The target is a truncated form of the putative cobalamin biosynthesis protein CobU from Lachnoclostridium.

Target sequence: MELVIGGRASGKLEYTMKVSGLAIDAVAESVIDETKQILNSLQDTIREWMKEDYSSLSDEEMITKYLGRLHGYIKKNPNCFIICDEVGLGVVPLEAIERSYREVVGRVLCELAKLSKKVHRVYYGIGAIIKDETNCTH

Starting minibinder sequence: NNSENMTYDEFIVLAGEAITAKYGEDASPEQIYTGLLEMVEEDPGLAINAGRYVLQRVAESEEYRSAFKKIIANDKRKAKVLKAIVKAGSQ

Computed backbone of the complex, before any changes:
């Protein structure tokens, strides 16, 4: 699995399609589709999940639950690309749910980065590989 | 010079952060070119990697090609630096 991160306007999807050789028909938009090798907008996926879970689950319970769903997707798509906005830049949000969202996304991204063969950070349509384990043998 | 030994990936992070700080996450191609030439003017060791970036974006994007041509046609000073950067990156 490869992780692609960057700002909202950084061109992450266009970059991902270029480096993967996959076309738009391989892209799931914010909803997990086990038939699609690209999951775009993971931050929006998590936001939708939190709408139902925030009132009843702790941050740790949500993180565990969402990682479980993502592990299921990755297991069926071991060479998938997961694309996510970097959240948590700027001032701390005033609303508790927005602070929780920032924490949950950040923690999920941290765990996905550990699982990834490569992590790409995208600026202005160009990605930098900031983690690469594909050169690792044994 | 440590900048000459910088990997392309390291350069993209350095330049991406610097240009974002000055022009925002939605910087135009013209602003990106301006940011790159300013970085190279301050540190000529960045020229090879800056040229590789410009060549890559010109090859991939009509918007970046159009902005490149516009600078070359309309701004003699920027044109001189930007051409030197492209020459460095093509070697």
């Amino acid at each position: 699995m490869e992780l692609v991160i960057g700002g909202r306007a950084s061109g992450k999807l266009e970059y991902t399609m270029k480096v993967s050789g996959l076309a738009i028909d391989a892209v799931a938009e914010s909803v997990i589709d086990e038939t699609k090798q690209i999951l775009n907008s993971l931050q929006d996926t998590i936001r939708e999940w939190m709408k139902e879970d925030y009132s009843s689950l702790s941050d740790e319970e949500m993180i565990t639950k969402y990682l479980g769903r993502l592990h299921g997707y990755i297991k069926k798509n071991p060479n998938c690309f997961i694309i996510c906005d970097e959240v948590g830049l700027g001032v701390v949000p005033l609303e508790a749910i927005e602070r929780s969202y920032r924490e949950v996304v950040g923690r999920v991204l941290c765990e996905l980065a550990k699982l990834s063969k490569k992590v790409h950070r995208v600026y202005y349509g160009i990605g930098a590989i900031i983690k690469d384990e594909t050169n690792c043998t044994h | 010079n440590n900048s000459e030994n910088m990997t392309y990936d390291e350069f993209i992070v350095l330049a991406g952060e610097a240009i974002t700080a000055k022009y925002g996450e939605d910087a135009s191609p013209e602003q990106i070119y301006t940011g790159l030439l300013e970085m190279v003017e301050e540190d000529p060791g960045l020229a090879i990697n800056a040229g590789r970036y410009v060549l890559q974006r010109v090859a991939e994007s009509e918007e970046y090609r159009s902005a490149f041509k516009k600078i070359i046609a309309n701004d003699k000073r920027k044109a001189k630096v930007l051409k030197a950067i492209v020459k460095a990156g093509s070697q």

All structures and binding outcomes here are computational predictions, and none comes from an assay.

The first mutant is E17W, in the binder's first helix, where the glutamate lies against target Y123. After this substitution, the binder is predicted to hold the target more loosely than the starting design does. The mutant has no reliably modelled binding position, so there are no new contacts to inspect. The bulky indole may fit poorly, or the glutamate's charge may be missed. The starting sequence remains the working design.

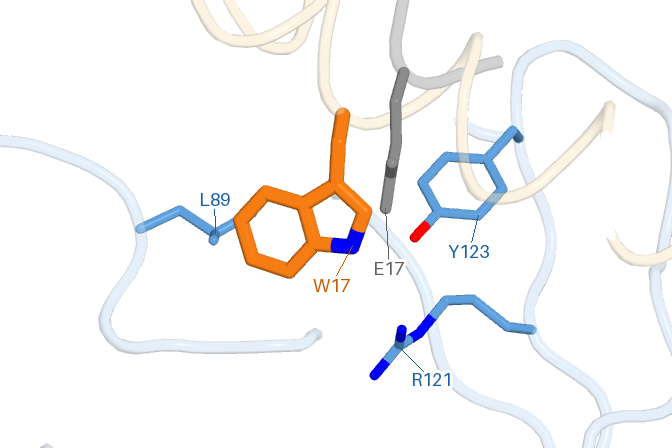
E17W is shown near target L89, R121 and Y123, with the old side chain in gray, the new one in orange and target residues in blue. Each close-up shows one of several predicted models, with close polar atoms joined by dashes; only those that persist from model to model count as bonds in the text.

I12V shortens a first-helix side chain that rests on target I126, G127 and A128. Following the change, predicted binding is enhanced, and V12 enters the working design. Valine keeps I126 and A128 but gives up G127, and binder Y53 loses its hydrogen bond to the backbone of target Y124. Lost contacts do not explain a gain, though a smaller branched hydrophobe may let the helix settle more comfortably against the target strand.

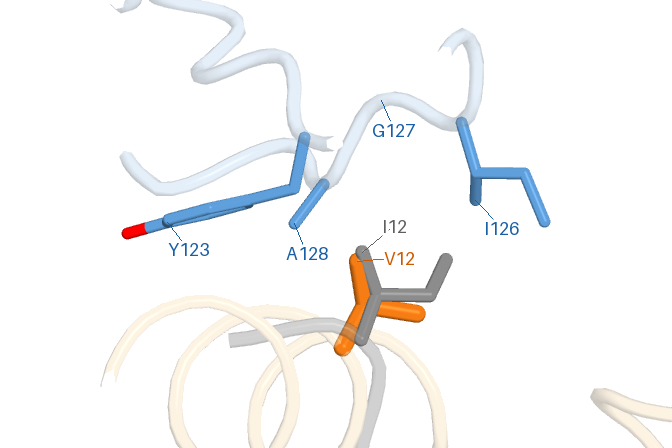
I12V is shown with target Y123, I126, G127 and A128.

Farther along that helix, I19 contacts target Y124. Here the binder is modified through I19Y, and its computed affinity falls. The tyrosine still meets Y124, and binder E60 gains packing against target K18, so the contacts offer no clear cause. Perhaps the longer, polar-tipped ring fits less well than a compact aliphatic group. I19 stays.

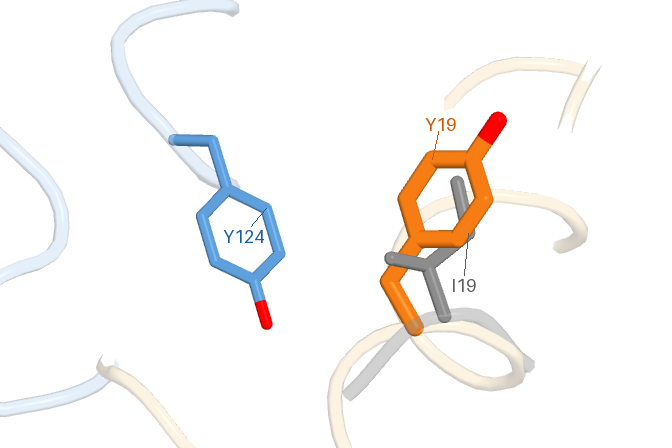
I19Y is shown beside target Y124.

In the binder's third helix, Y53 leans on target I126. If we introduce Y53F, we see tighter predicted binding, and the substitution is carried forward. Phenylalanine keeps the I126 contact, and binder E60 now packs against target K18. The tyrosine's hydrogen bond to the target is already absent once V12 is in place, so removing the hydroxyl plausibly avoids the cost of burying an unpaired polar group while keeping the useful ring.

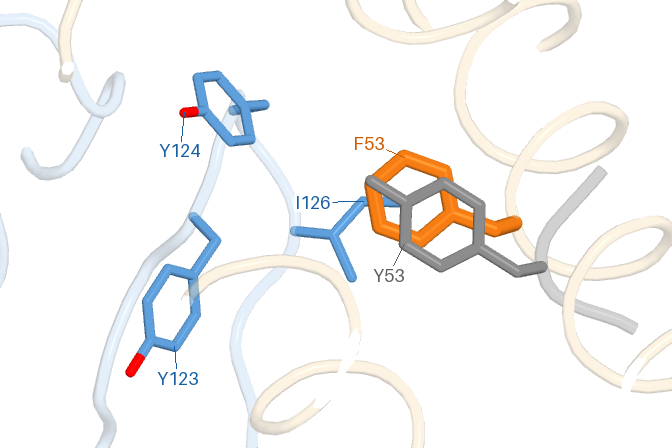
Y53F is shown with target Y123, Y124 and I126.

E60, on the same helix, lies against target K18 and forms a salt bridge with it. Engineered into the working design, E60R loosens modelled binding. The arginine still touches K18 and adds a hydrogen bond to the backbone of target G125, but it puts two positive charges close together. Trading attraction for repulsion probably outweighs the new bond, and E60 is retained.

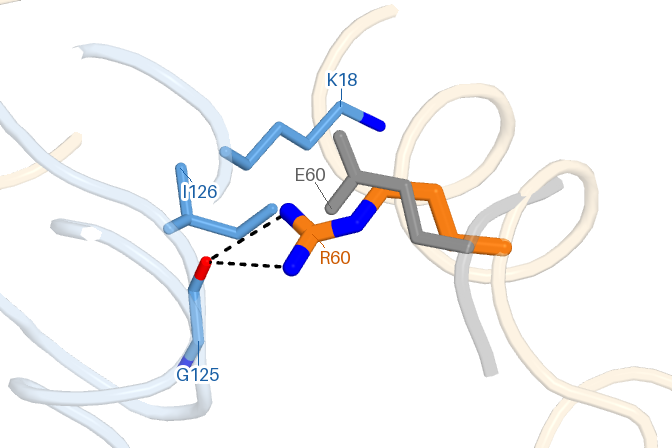
E60R is shown with target K18, G125 and I126.

G24R alters a binder loop residue whose backbone hydrogen-bonds to target Y124. In silico, this mutant's affinity declines relative to the working design. The hydrogen bond survives, leaving the decline unexplained by contacts. Glycine can adopt backbone angles that strain other residues, and the loop may need that freedom. The glycine stays.

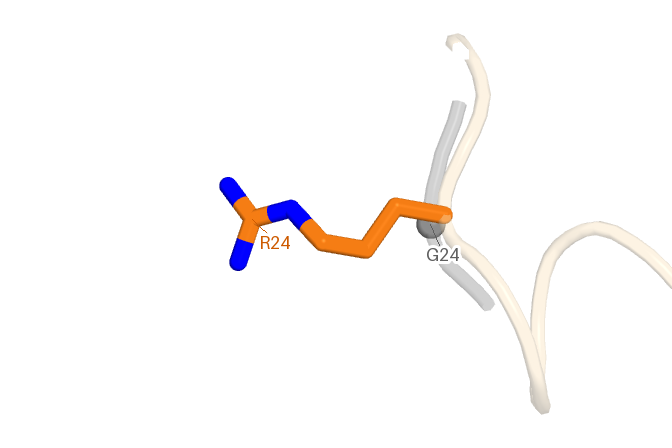
G24R is shown with no target residue near enough to be drawn.

A27I enlarges a residue in the same loop whose methyl group sits against target Y124. After this substitution, the binder is expected to hold the target far more loosely than the working design does. Isoleucine still touches Y124, and binder F53 now reaches it too, but the hydrogen bond from the G24 backbone is gone. The extra bulk likely shifts the loop relative to the tyrosine, and A27 is kept.

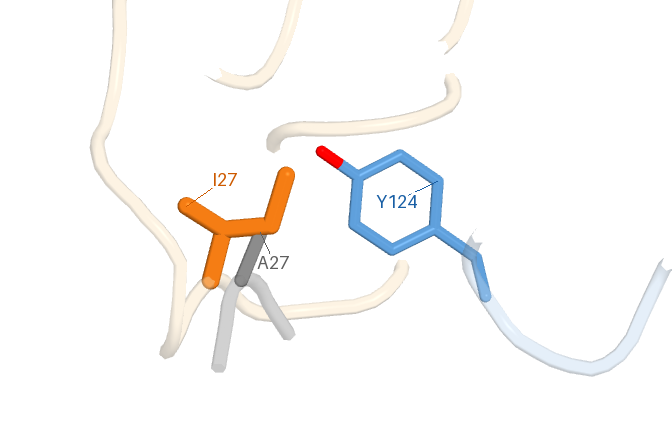
A27I is shown beside target Y124.

V12W returns to the first helix, where the valine contacts target I126 and A128. Following this substitution, predicted binding is greatly reduced, and V12 stays. The mutant cannot be placed on the target with any certainty. Given that valine outperforms isoleucine here, a reasonable inference is that the gap between helix and strand is much too narrow for tryptophan.

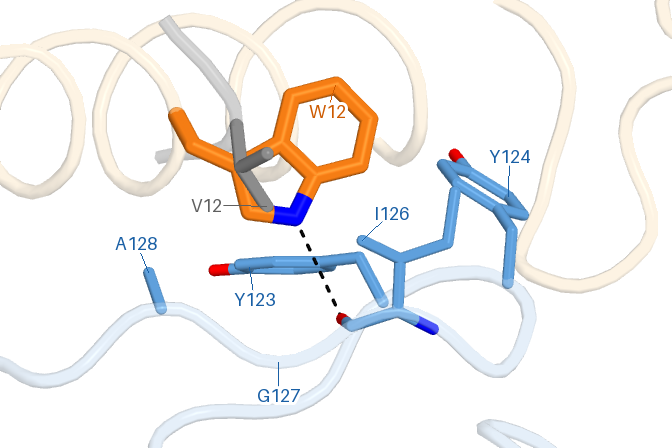
V12W is shown with target Y123, Y124, I126, G127 and A128.

From the binder's second helix, I32 presses against target Y124. With I32K as the modification, computed affinity falls steeply. No dependable model of the complex emerges. Lysine would bring a charge into the nonpolar surroundings of the tyrosine ring, which could disturb the interface, the binder's own fold or both. The working design keeps I32.

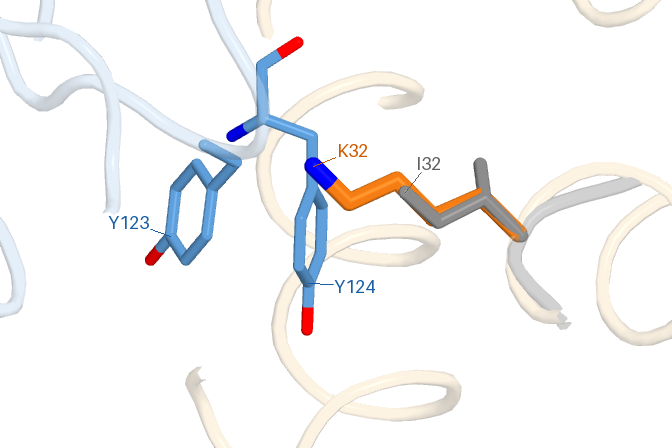
I32K is shown overlaid on the working design's pose, with target Y123 and Y124.

V12F exchanges the valine lying on target I126 and A128 for phenylalanine. If we introduce it, we see much looser predicted binding. The way the two proteins would meet is left uncertain. Phenylalanine is smaller than tryptophan and thoroughly hydrophobic, so the result suggests that even a single ring exceeds the available room. Valine remains.

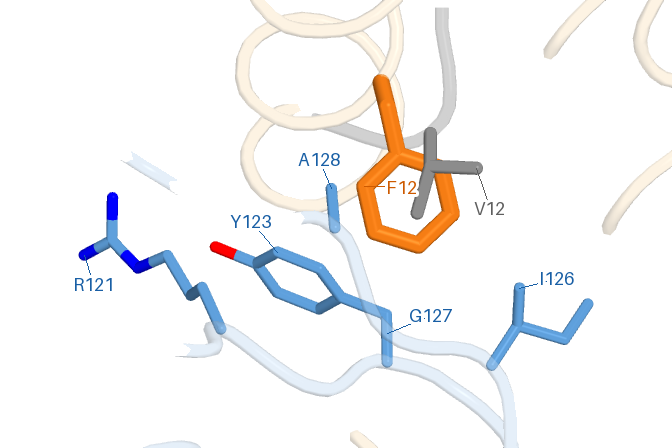
V12F is shown with target R121, Y123, I126, G127 and A128.

About a helical turn earlier, binder D9 touches target A128. Built into the working design, D9W sharply loosens modelled binding and is set aside. The tryptophan covers target G127 as well as A128, and binder V12 gains a contact with target Y123, so added contact alone is a poor guide. The aspartate may supply polar interactions at the strand that the large ring cannot replace.

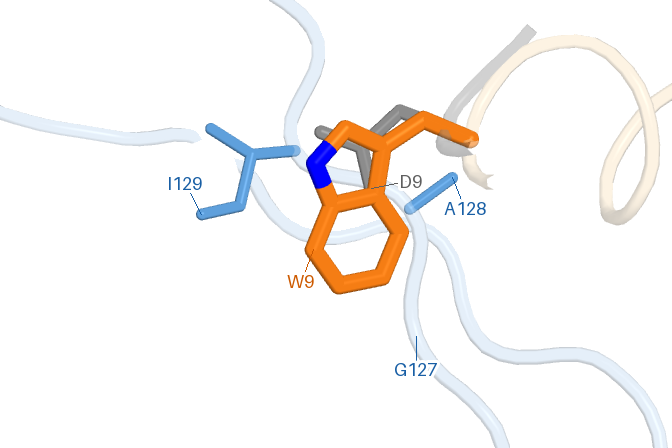
D9W is shown with target G127, A128 and I129.

Y8W changes the neighbouring binder residue, a tyrosine that only grazes target I126. In silico, the mutant's affinity improves over the working design, and W8 is adopted. Tryptophan makes a full packing contact with I126. Its larger ring probably spans a gap that tyrosine leaves open, covering more of the target's hydrophobic side chain. The value of bulk thus seems to depend on whether there is space to fill.

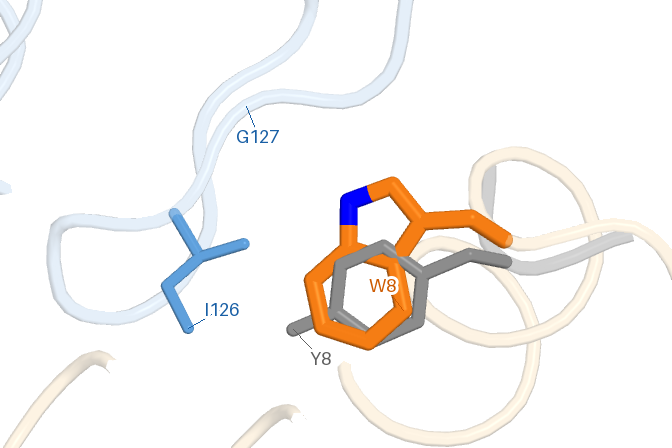
Y8W is shown with target I126 and G127.

E25D shortens a binder loop residue that has only glancing contact with target G7, R8, A9 and Y124. After the substitution, the binder is predicted to hold the target about as tightly as the working design does. Aspartate settles against target G7 and A9 and hydrogen-bonds to the backbone of R8 and A9. These bonds may only repay the cost of stripping water from the carboxylate. With no advantage to the change, E25 stays.

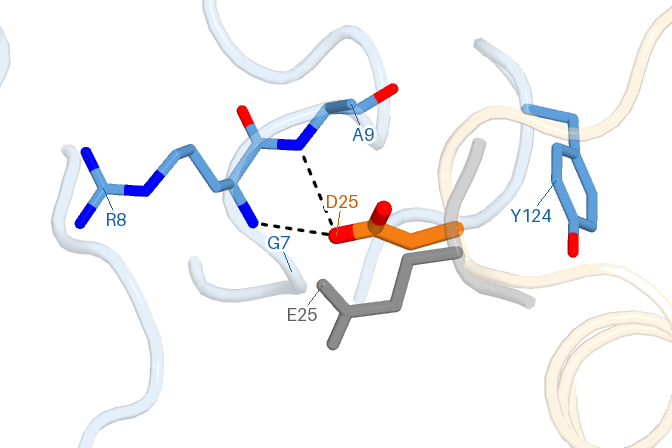
E25D is shown with target G7, R8, A9 and Y124.

D26V replaces the adjacent loop aspartate, which just brushes target A9. Following this change, computed binding is reduced, and D26 is kept. Valine makes the same marginal contact, so the interface gives no explanation. Aspartate often suits exposed turns better than a branched hydrophobe does, and the effect may lie within the binder's loop.

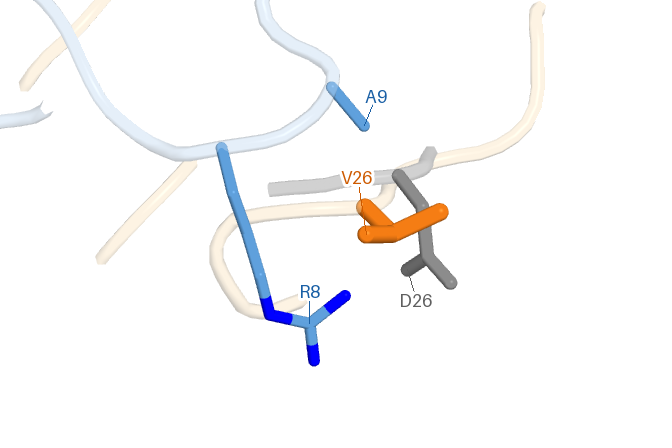
D26V is shown with target R8 and A9.

A27F puts an aromatic ring in place of the loop alanine that abuts target Y124. Modified in this way, the binder's predicted affinity falls a long way. F27 contacts Y124, as does binder F53, and the backbone of binder G16 gains a hydrogen bond to that tyrosine while G24 loses its own. Both larger residues at position 27 break the G24 bond, which supports the idea that the loop needs a small side chain to seat Y124. Alanine stays.

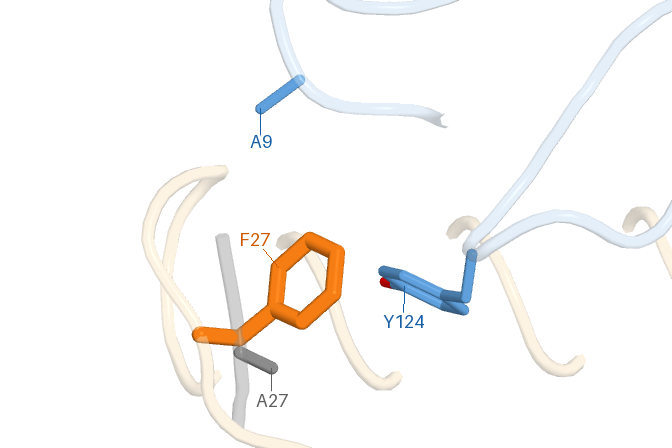
A27F is shown with target A9 and Y124.

V12E places a glutamate where the binder's valine meets target I126 and A128. If we make this substitution, we see far looser modelled binding, and it is not adopted. There is no trustworthy bound arrangement to examine. A carboxylate would probably be shut away from water against nonpolar side chains, suggesting that this position needs hydrophobic character as well as modest size.

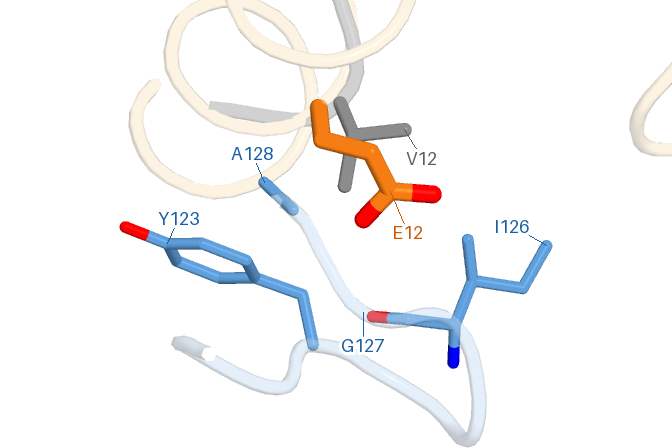
V12E is shown overlaid on the working design's pose, with target Y123, I126, G127 and A128.

The best design of the series is Y8W/I12V/Y53F. It is predicted to bind far better than the starting sequence, and its interface is modelled with confidence.

Final sequence: NNSENMTWDEFVVLAGEAITAKYGEDASPEQIYTGLLEMVEEDPGLAINAGRFVLQRVAESEEYRSAFKKIIANDKRKAKVLKAIVKAGSQ

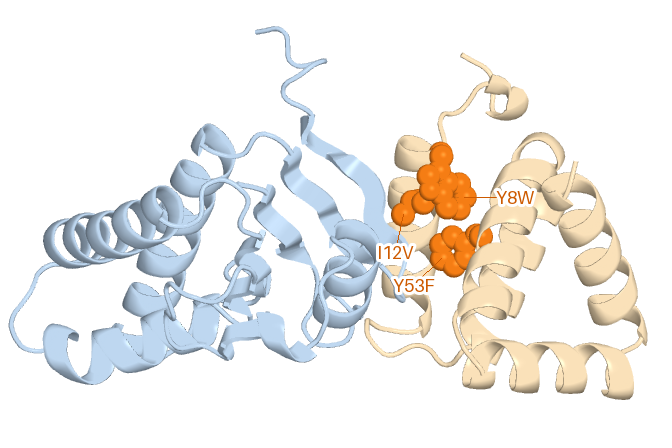
The whole final complex is shown with the target in pale blue, the binder in pale orange and the side chains of Y8W/I12V/Y53F as orange spheres.

The predictions favor a binder built around two target side chains, Y124 and I126. Y124 is enclosed by binder I19, A27 and I32, with hydrogen bonds from T20 and the G24 backbone. The preferred residues are aliphatic at 19 and 32, small at 27 and glycine at 24, with aspartate over valine at nearby 26. I126 is covered by binder W8, V12, F53, Q56 and R57, the last also hydrogen-bonding to the backbone of target Y124. Here the models favor a large aromatic at 8, a small branched hydrophobe at 12 and a ring without a hydroxyl at 53.

Around this core, the predictions favor acidic binder residues. In the final model, E60 pairs with target K18, E17 pairs with target R121 and hydrogen-bonds to Y123, and D9 hydrogen-bonds to the backbone of target I129. They argue against bulk at 12 or 27, charge at 12 or 32, tyrosine at 19, tryptophan at 9 or 17, and a positive residue facing target K18.